Student: The target is S-adenosylmethionine decarboxylase proenzyme from Bacillales.

Target sequence: MMEEYSTFGRHCAVDAWGIDFELINDAEFLKSRMVEAAEKSGAHVLSVQYKQFEPQGATVLVLLSESHLSIHTYPEKGFAALDCYTCGDTVDPEVAINYLLGILKPETAYPKLLKRGEGPIEIIR

Starting nanobody: QWQLVESGGGLVQAGGSLRLSCTASGFIVSTVLMGWYRQTAGNEREWVAFIFVSGQTIYADSVKGRFTISRDNAKNTVYLQMNSLKPEDTAVYYCAATRKKFSGGRPSRREYWGQGTPVTVSS

Predicted structure:
Amino acid sequence: MMEEYSTFGRHCAVDAWGIDFELINDAEFLKSRMVEAAEKSGAHVLSVQYKQFEPQGATVLVLLSESHLSIHTYPEKGFAALDCYTCGDTVDPEVAINYLLGILKPETAYPKLLKRGEGPIEIIR
Amino acid sequence: QWQLVESGGGLVQAGGSLRLSCTASGFIVSTVLMGWYRQTAGNEREWVAFIFVSGQTIYADSVKGRFTISRDNAKNTVYLQMNSLKPEDTAVYYCAATRKKFSGGRPSRREYWGQGTPVTVSS
Repeated sequence: MMEEYSTFGRHCAVDAWGIDFELINDAEFLKSRMVEAAEKSGAHVLSVQYKQFEPQGATVLVLLSESHLSIHTYPEKGFAALDCYTCGDTVDPEVAINYLLGILKPETAYPKLLKRGEGPIEIIR
Repeated sequence: QWQLVESGGGLVQAGGSLRLSCTASGFIVSTVLMGWYRQTAGNEREWVAFIFVSGQTIYADSVKGRFTISRDNAKNTVYLQMNSLKPEDTAVYYCAATRKKFSGGRPSRREYWGQGTPVTVSS
């Protein structure tokens, strides 16, 4: 008897504003905090790719067994775009995202949580 | 000048509840990031809950579902409602405000702290 594979996943996307320039213009710092965030959520980190841009800005992509965690920054605007997508229901993507928001301390954040893989994409909150 | 005064800490049995208050002066609590942190002896302060300018809230995973941060703009006060308290929640709780600074195209910040209010949860 074969069990059916689930395509269910949750996707948390956040636009965060009012973050310190120096904090989000440091790709090494962001990479380290992103790995911490993933591990705190119970996700398994497979690899990390990251780039420190000129004259400023950073991108960090963390590949997870459960899918991914990413950040893209615009330090001159105090802005970061974060997202975490996890397949299944064992790893909650908001855990990693909220860990990072606690470190970044943005003035404000605009999160959306999506349910995917069970018909049309659905906004949960 | 910016000041934050916490109150509401005390001794409570496990499973009980407390409500912490943080009254601000010198600024309006709805215009900045407000948060609660806690600190146990020998450890760094850890964030517990934030309320953003937009009114959105986030919580550390260890307190999610048990703690609620809120604000009352008329009283210029931020609250932390702590339910289902555990001995592990024993700490000094601090209210914090983050003042945004912006100079020469470089956003930065400065944090302001209250004096702290001790919470002890007995088993």

All structures and binding outcomes here are computed predictions, with no measurements behind them.

Numbering each chain sequentially, binder Phe52 in CDR2 rests against target Pro106, Thr108 and Ala109. Would leucine in its place change binding?

Tutor: Yes, predicted binding is far weaker, with no reliable placement on the target. Leucine probably cannot cover this patch as the broad ring does.

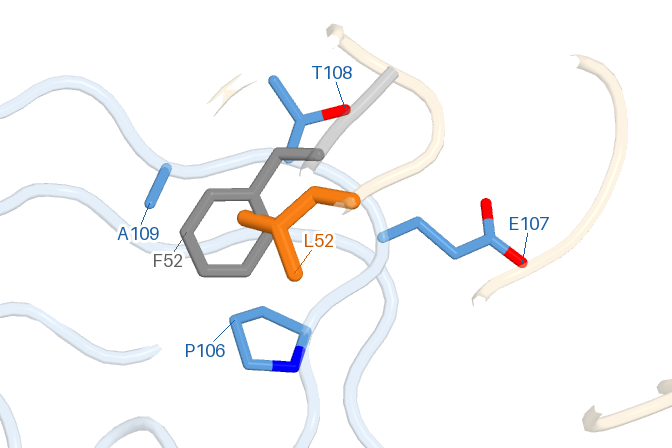
Leucine (orange) in place of binder Phe52 (gray), with target Pro106, Glu107, Thr108 and Ala109 (blue). Here and below, any dashes link polar atoms that lie close in one sampled model; the description keeps to bonds found in a majority of the models.

Student: Binder Ile58 in CDR2 touches the target's helical Asn98 and Leu101. Does valine in its place improve affinity?

Tutor: No, predicted affinity drops sharply, and the binding geometry is uncertain. One carbon shorter, valine may not reach the helix well.

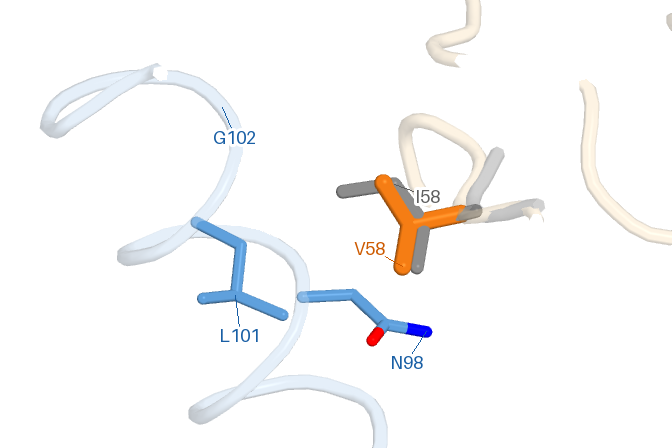
Valine in place of binder Ile58, with target Asn98, Leu101 and Gly102.

Student: Binder Phe50 in CDR2 lies against target Gly102 and Lys105. Is tryptophan in its place harmful or helpful?

Tutor: Very harmful, apparently, and no dependable complex is predicted. Glycine lets a ring approach closely, perhaps leaving no room for a larger one.

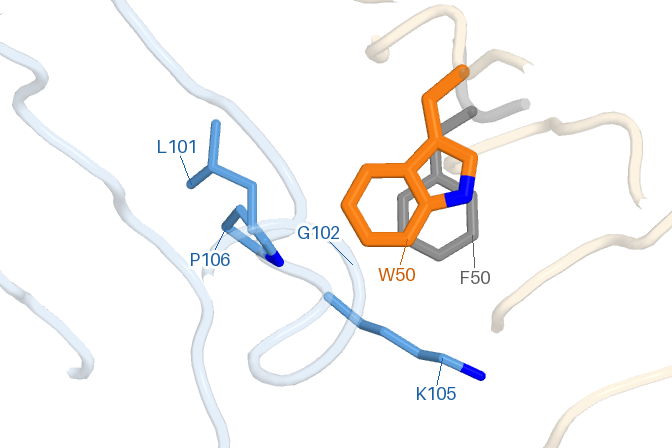
Tryptophan in place of binder Phe50, with target Gly102 and Lys105.

Student: Binder Leu33 in CDR1 contacts target Lys105. How does tyrosine in its place change affinity?

Tutor: It probably lowers it greatly, and the modelled arrangement is unreliable. The ring and its hydroxyl may crowd the lysine.

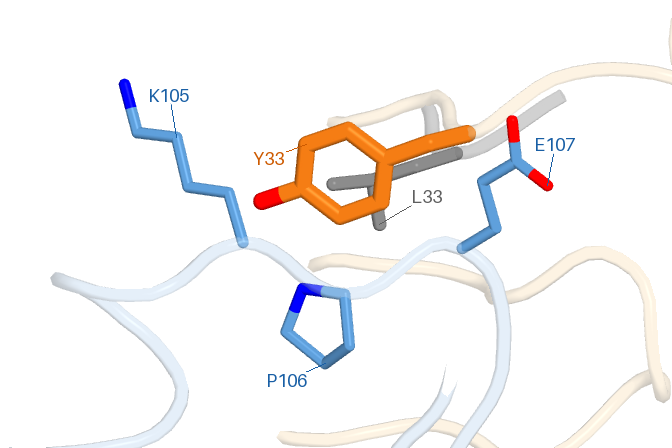
Tyrosine in place of binder Leu33, with target Lys105, Pro106 and Glu107.

Student: Would tyrosine in place of binder Ile58, against target Asn98 and Leu101, bind any differently from the running best?

Tutor: Yes, far more weakly in the prediction, with no contacts that can be trusted. The ring may be too bulky beside the helix.

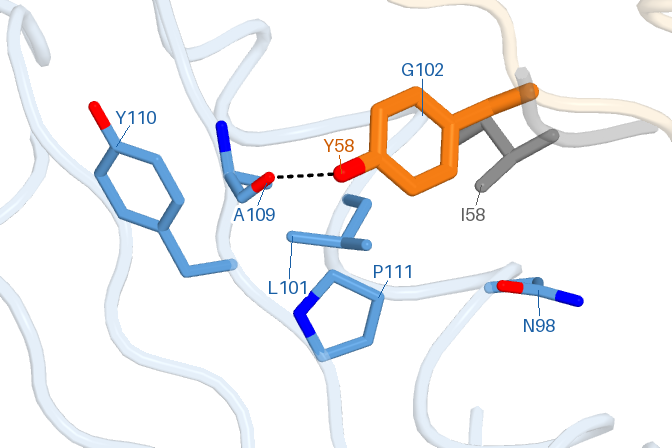
Tyrosine in place of binder Ile58, with target Asn98, Leu101 and Pro111.

Student: Binder Tyr59 in CDR2 only grazes target Asn98. Does phenylalanine in its place improve affinity?

Tutor: No, predicted affinity is about steady, so tyrosine stays. Phenylalanine makes the same glancing contact, suggesting the hydroxyl contributes little.

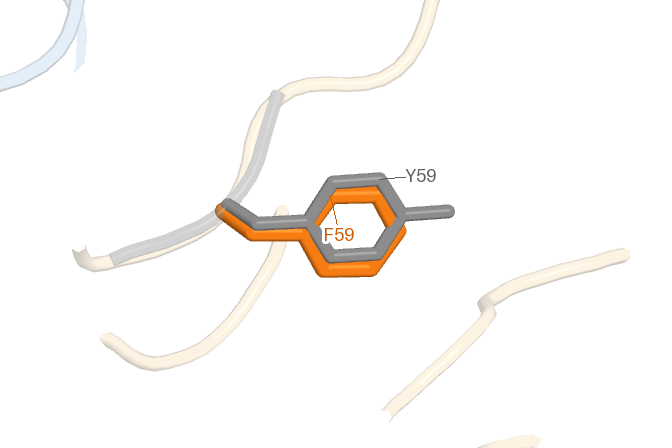
Phenylalanine in place of binder Tyr59, with no target residue near enough to draw.

Student: Is methionine in place of binder Ile58, beside target Asn98 and Leu101, harmful or helpful?

Tutor: Very harmful, by the prediction, which leaves the binder's position unresolved. With valine and tyrosine also faring badly, the site seems to need isoleucine's size and branching together.

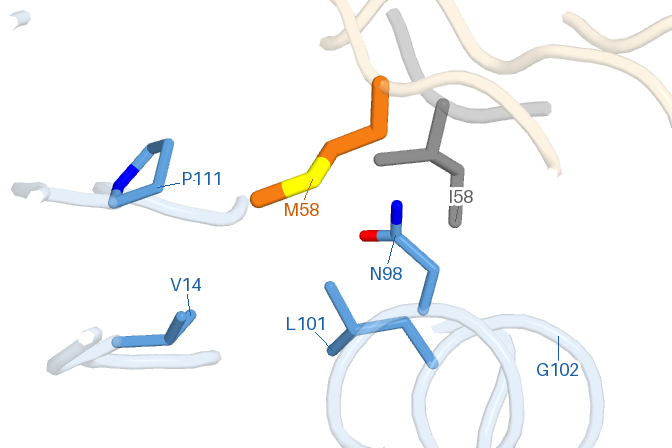
Methionine in place of binder Ile58, with target Val14, Asn98 and Leu101.

Student: Binder Ser54 in CDR2 hydrogen-bonds to target Thr108 through both backbone and side chain. How does tyrosine in its place change affinity?

Tutor: It probably lowers it greatly, and no convincing fit is modelled. Tyrosine's hydroxyl likely sits too far out to replace serine's.

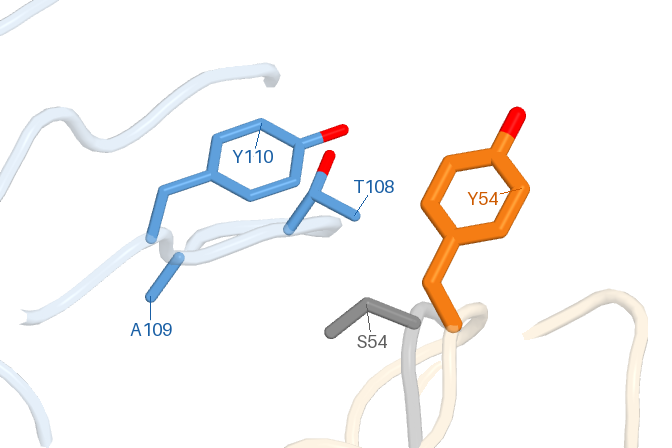
Tyrosine in place of binder Ser54, with target Thr108, Ala109 and Tyr110.

Student: Binder Val53 in CDR2 leans on target Glu107, and their backbones share a hydrogen bond. Would asparagine in its place change binding?

Tutor: Yes, predicted binding is weaker. Asparagine hydrogen-bonds to target Thr108 but loses both Glu107 contacts, apparently a poor trade.

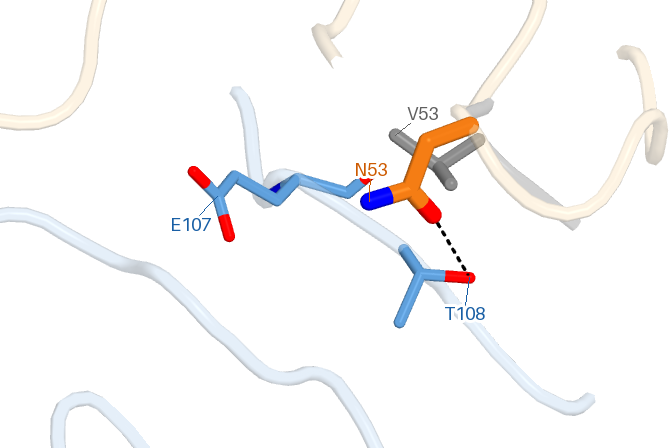
Asparagine in place of binder Val53, with target Glu107 and Thr108.

Student: Does aspartate in place of binder Phe50, against target Gly102 and Lys105, improve affinity?

Tutor: No, predicted affinity falls steeply, with no trustworthy docking. A charge complementary to lysine seemingly cannot replace a well-fitted ring. The starting design remains the running best.

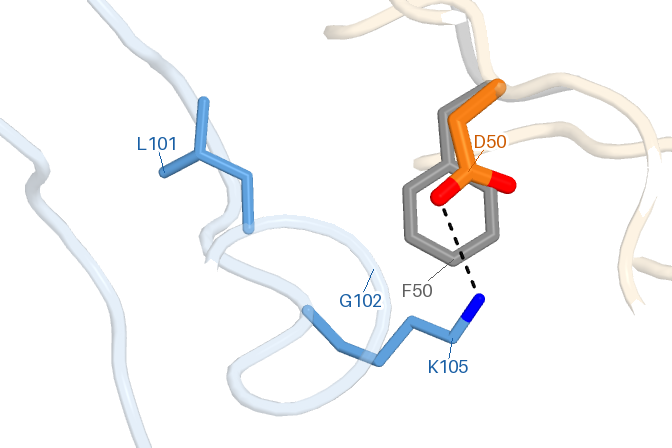
Aspartate in place of binder Phe50, with target Leu101, Gly102 and Lys105.

Student: Is asparagine in place of binder Ser54, the hydrogen-bond partner of target Thr108, harmful or helpful?

Tutor: Very helpful, by the prediction, and this variant becomes the running best. Asn54 nestles against target Thr108 and Tyr110 and hydrogen-bonds to the backbone of Ala109. Binder Phe52 gains contact with target Glu107, and binder Val53 with Thr108, though binder Arg109 loses its backbone hydrogen bond to target Asp20. The amide probably reaches the strand better than serine, without tyrosine's bulk.

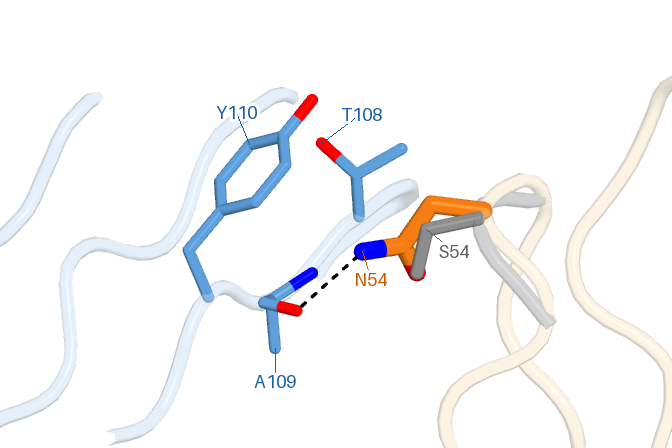
Asparagine in place of binder Ser54, with target Thr108, Ala109 and Tyr110.

Student: Binder Pro107 in CDR3 touches target Phe21 and Gly78, bonding backbone to backbone with Phe21. How does valine in its place change affinity?

Tutor: It is predicted to raise it, and the mutation is kept alongside Asn54. Valine retains that hydrogen bond and now lies against target Ile19 and Asp20. Binder Lys100 gains a hydrogen bond to target Gly18's backbone, and binder Arg109 a salt bridge with Asp20. Removing proline's constraint may let CDR3 settle against this target loop.

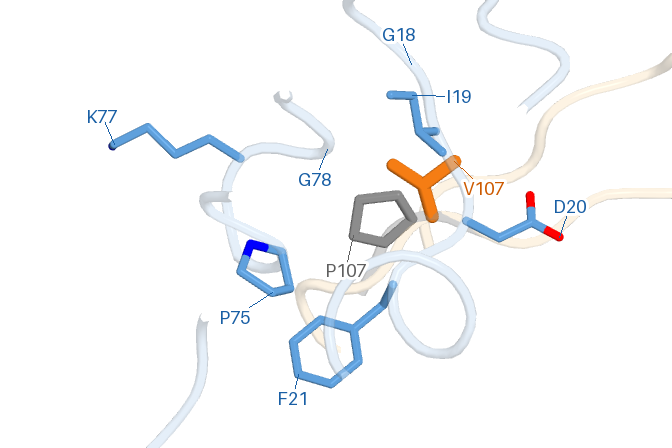
Valine in place of binder Pro107, with target Gly18, Ile19, Asp20 and Phe21.

Student: Would glutamate in place of binder Leu33, which touches target Lys105, bind any differently from the running best?

Tutor: Yes, far more weakly as modelled, and its placement is doubtful. Leucine probably supplies nonpolar contact with the lysine's carbon chain, which an opposite charge does not replace.

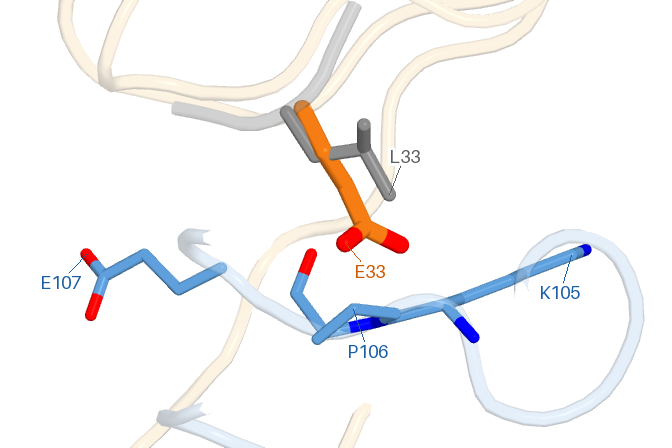
Glutamate in place of binder Leu33, with target Lys105, Pro106 and Glu107.

Student: Binder Arg106 in CDR3 lies on target Phe21 and forms a salt bridge with Glu22. Does methionine in its place improve affinity?

Tutor: No, predicted affinity drops. Methionine still touches Phe21, but the salt bridge goes, as do the contacts of binder Val107 with target Ile19 and binder Glu111 with target Lys105. The positive charge may help position the loop.

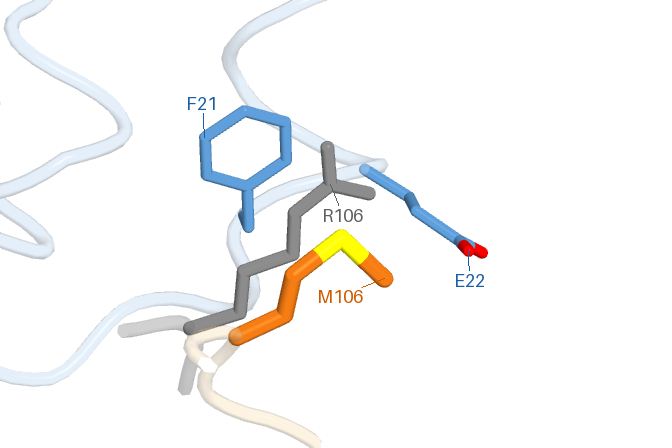
Methionine in place of binder Arg106, with target Phe21 and Glu22.

Student: Binder Arg109 in CDR3 touches target Asp20 and Lys105, forming a salt bridge with the first while close to the second's like charge. Is serine in its place harmful or helpful?

Tutor: Helpful, according to the prediction, so Ser109 joins the running best. It hydrogen-bonds to Asp20. Relieving repulsion from Lys105 plausibly outweighs losing the salt bridge.

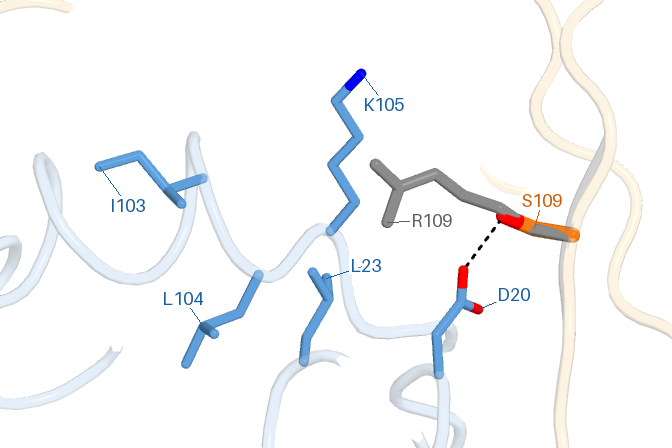
Serine in place of binder Arg109, with target Asp20 and Lys105.

Student: Binder Arg106 now contacts only target Phe21. How does lysine in its place change affinity?

Tutor: Predicted affinity is essentially unchanged, and arginine stays. Lysine also rests on Phe21. Given methionine's result, a long, positive side chain seems preferred, even without a modelled salt bridge.

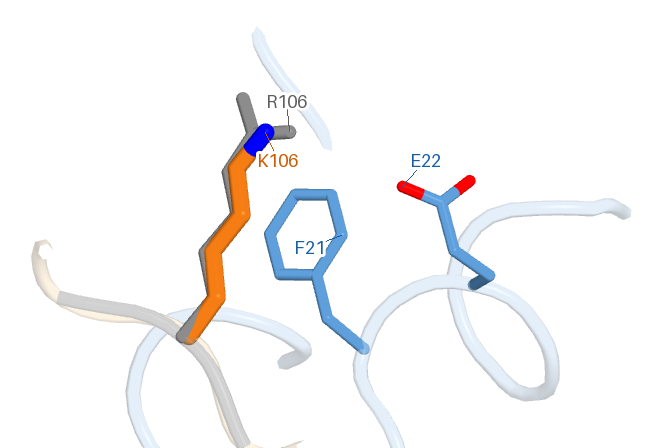
Lysine in place of binder Arg106, with target Phe21 and Glu22.

Student: Would phenylalanine in place of binder Leu33, against target Lys105, change binding?

Tutor: Yes, predicted binding is weaker, so leucine stays. The ring touches target Pro106 as well as Lys105, so the contacts alone do not explain the drop. Leucine's smaller nonpolar shape may simply fit better.

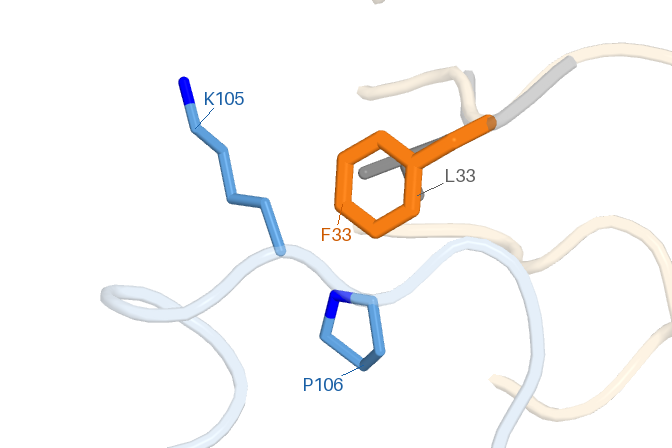
Phenylalanine in place of binder Leu33, with target Lys105 and Pro106.

Student: Which variant is best overall?

Tutor: The one with asparagine in place of Ser54, valine in place of Pro107 and serine in place of Arg109. It is predicted to bind far better than the starting design, with a confidently modelled interface.

Final nanobody: QWQLVESGGGLVQAGGSLRLSCTASGFIVSTVLMGWYRQTAGNEREWVAFIFVNGQTIYADSVKGRFTISRDNAKNTVYLQMNSLKPEDTAVYYCAATRKKFSGGRVSSREYWGQGTPVTVSS

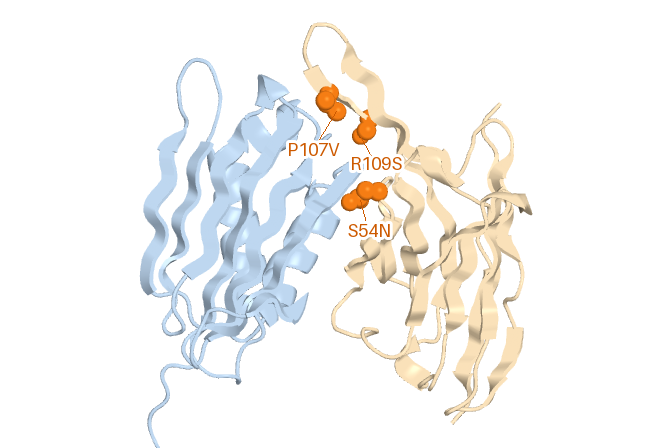
The final complex, with the target pale blue, the binder pale orange and the mutated side chains as orange spheres.

Student: What does this target want from a binder?

Tutor: The predictions favor closely fitted nonpolar side chains along the target's helix and the stretch after it: binder Ile58 against target Asn98 and Leu101, binder Phe50 over Gly102 and Lys105, binder Leu33 beside Lys105, and binder Phe52 across Pro106, Glu107 and Ala109. Along the target's strand, they favor binder Val53 with its backbone hydrogen bond, and a compact amide at binder position 54.

In CDR3, they favor valine at 107 against target Ile19 and Asp20, arginine or lysine at 106 over target Phe21, and a small, neutral hydrogen-bonding residue at 109 beside target Asp20.

They weigh against aromatic rings at binder positions 33, 54 and 58, a larger ring at 50, leucine at 52, asparagine at 53, and even conservative swaps at 58. Around target Lys105, they favor removing the like charge at binder position 109 while keeping 33 and 50 nonpolar rather than acidic.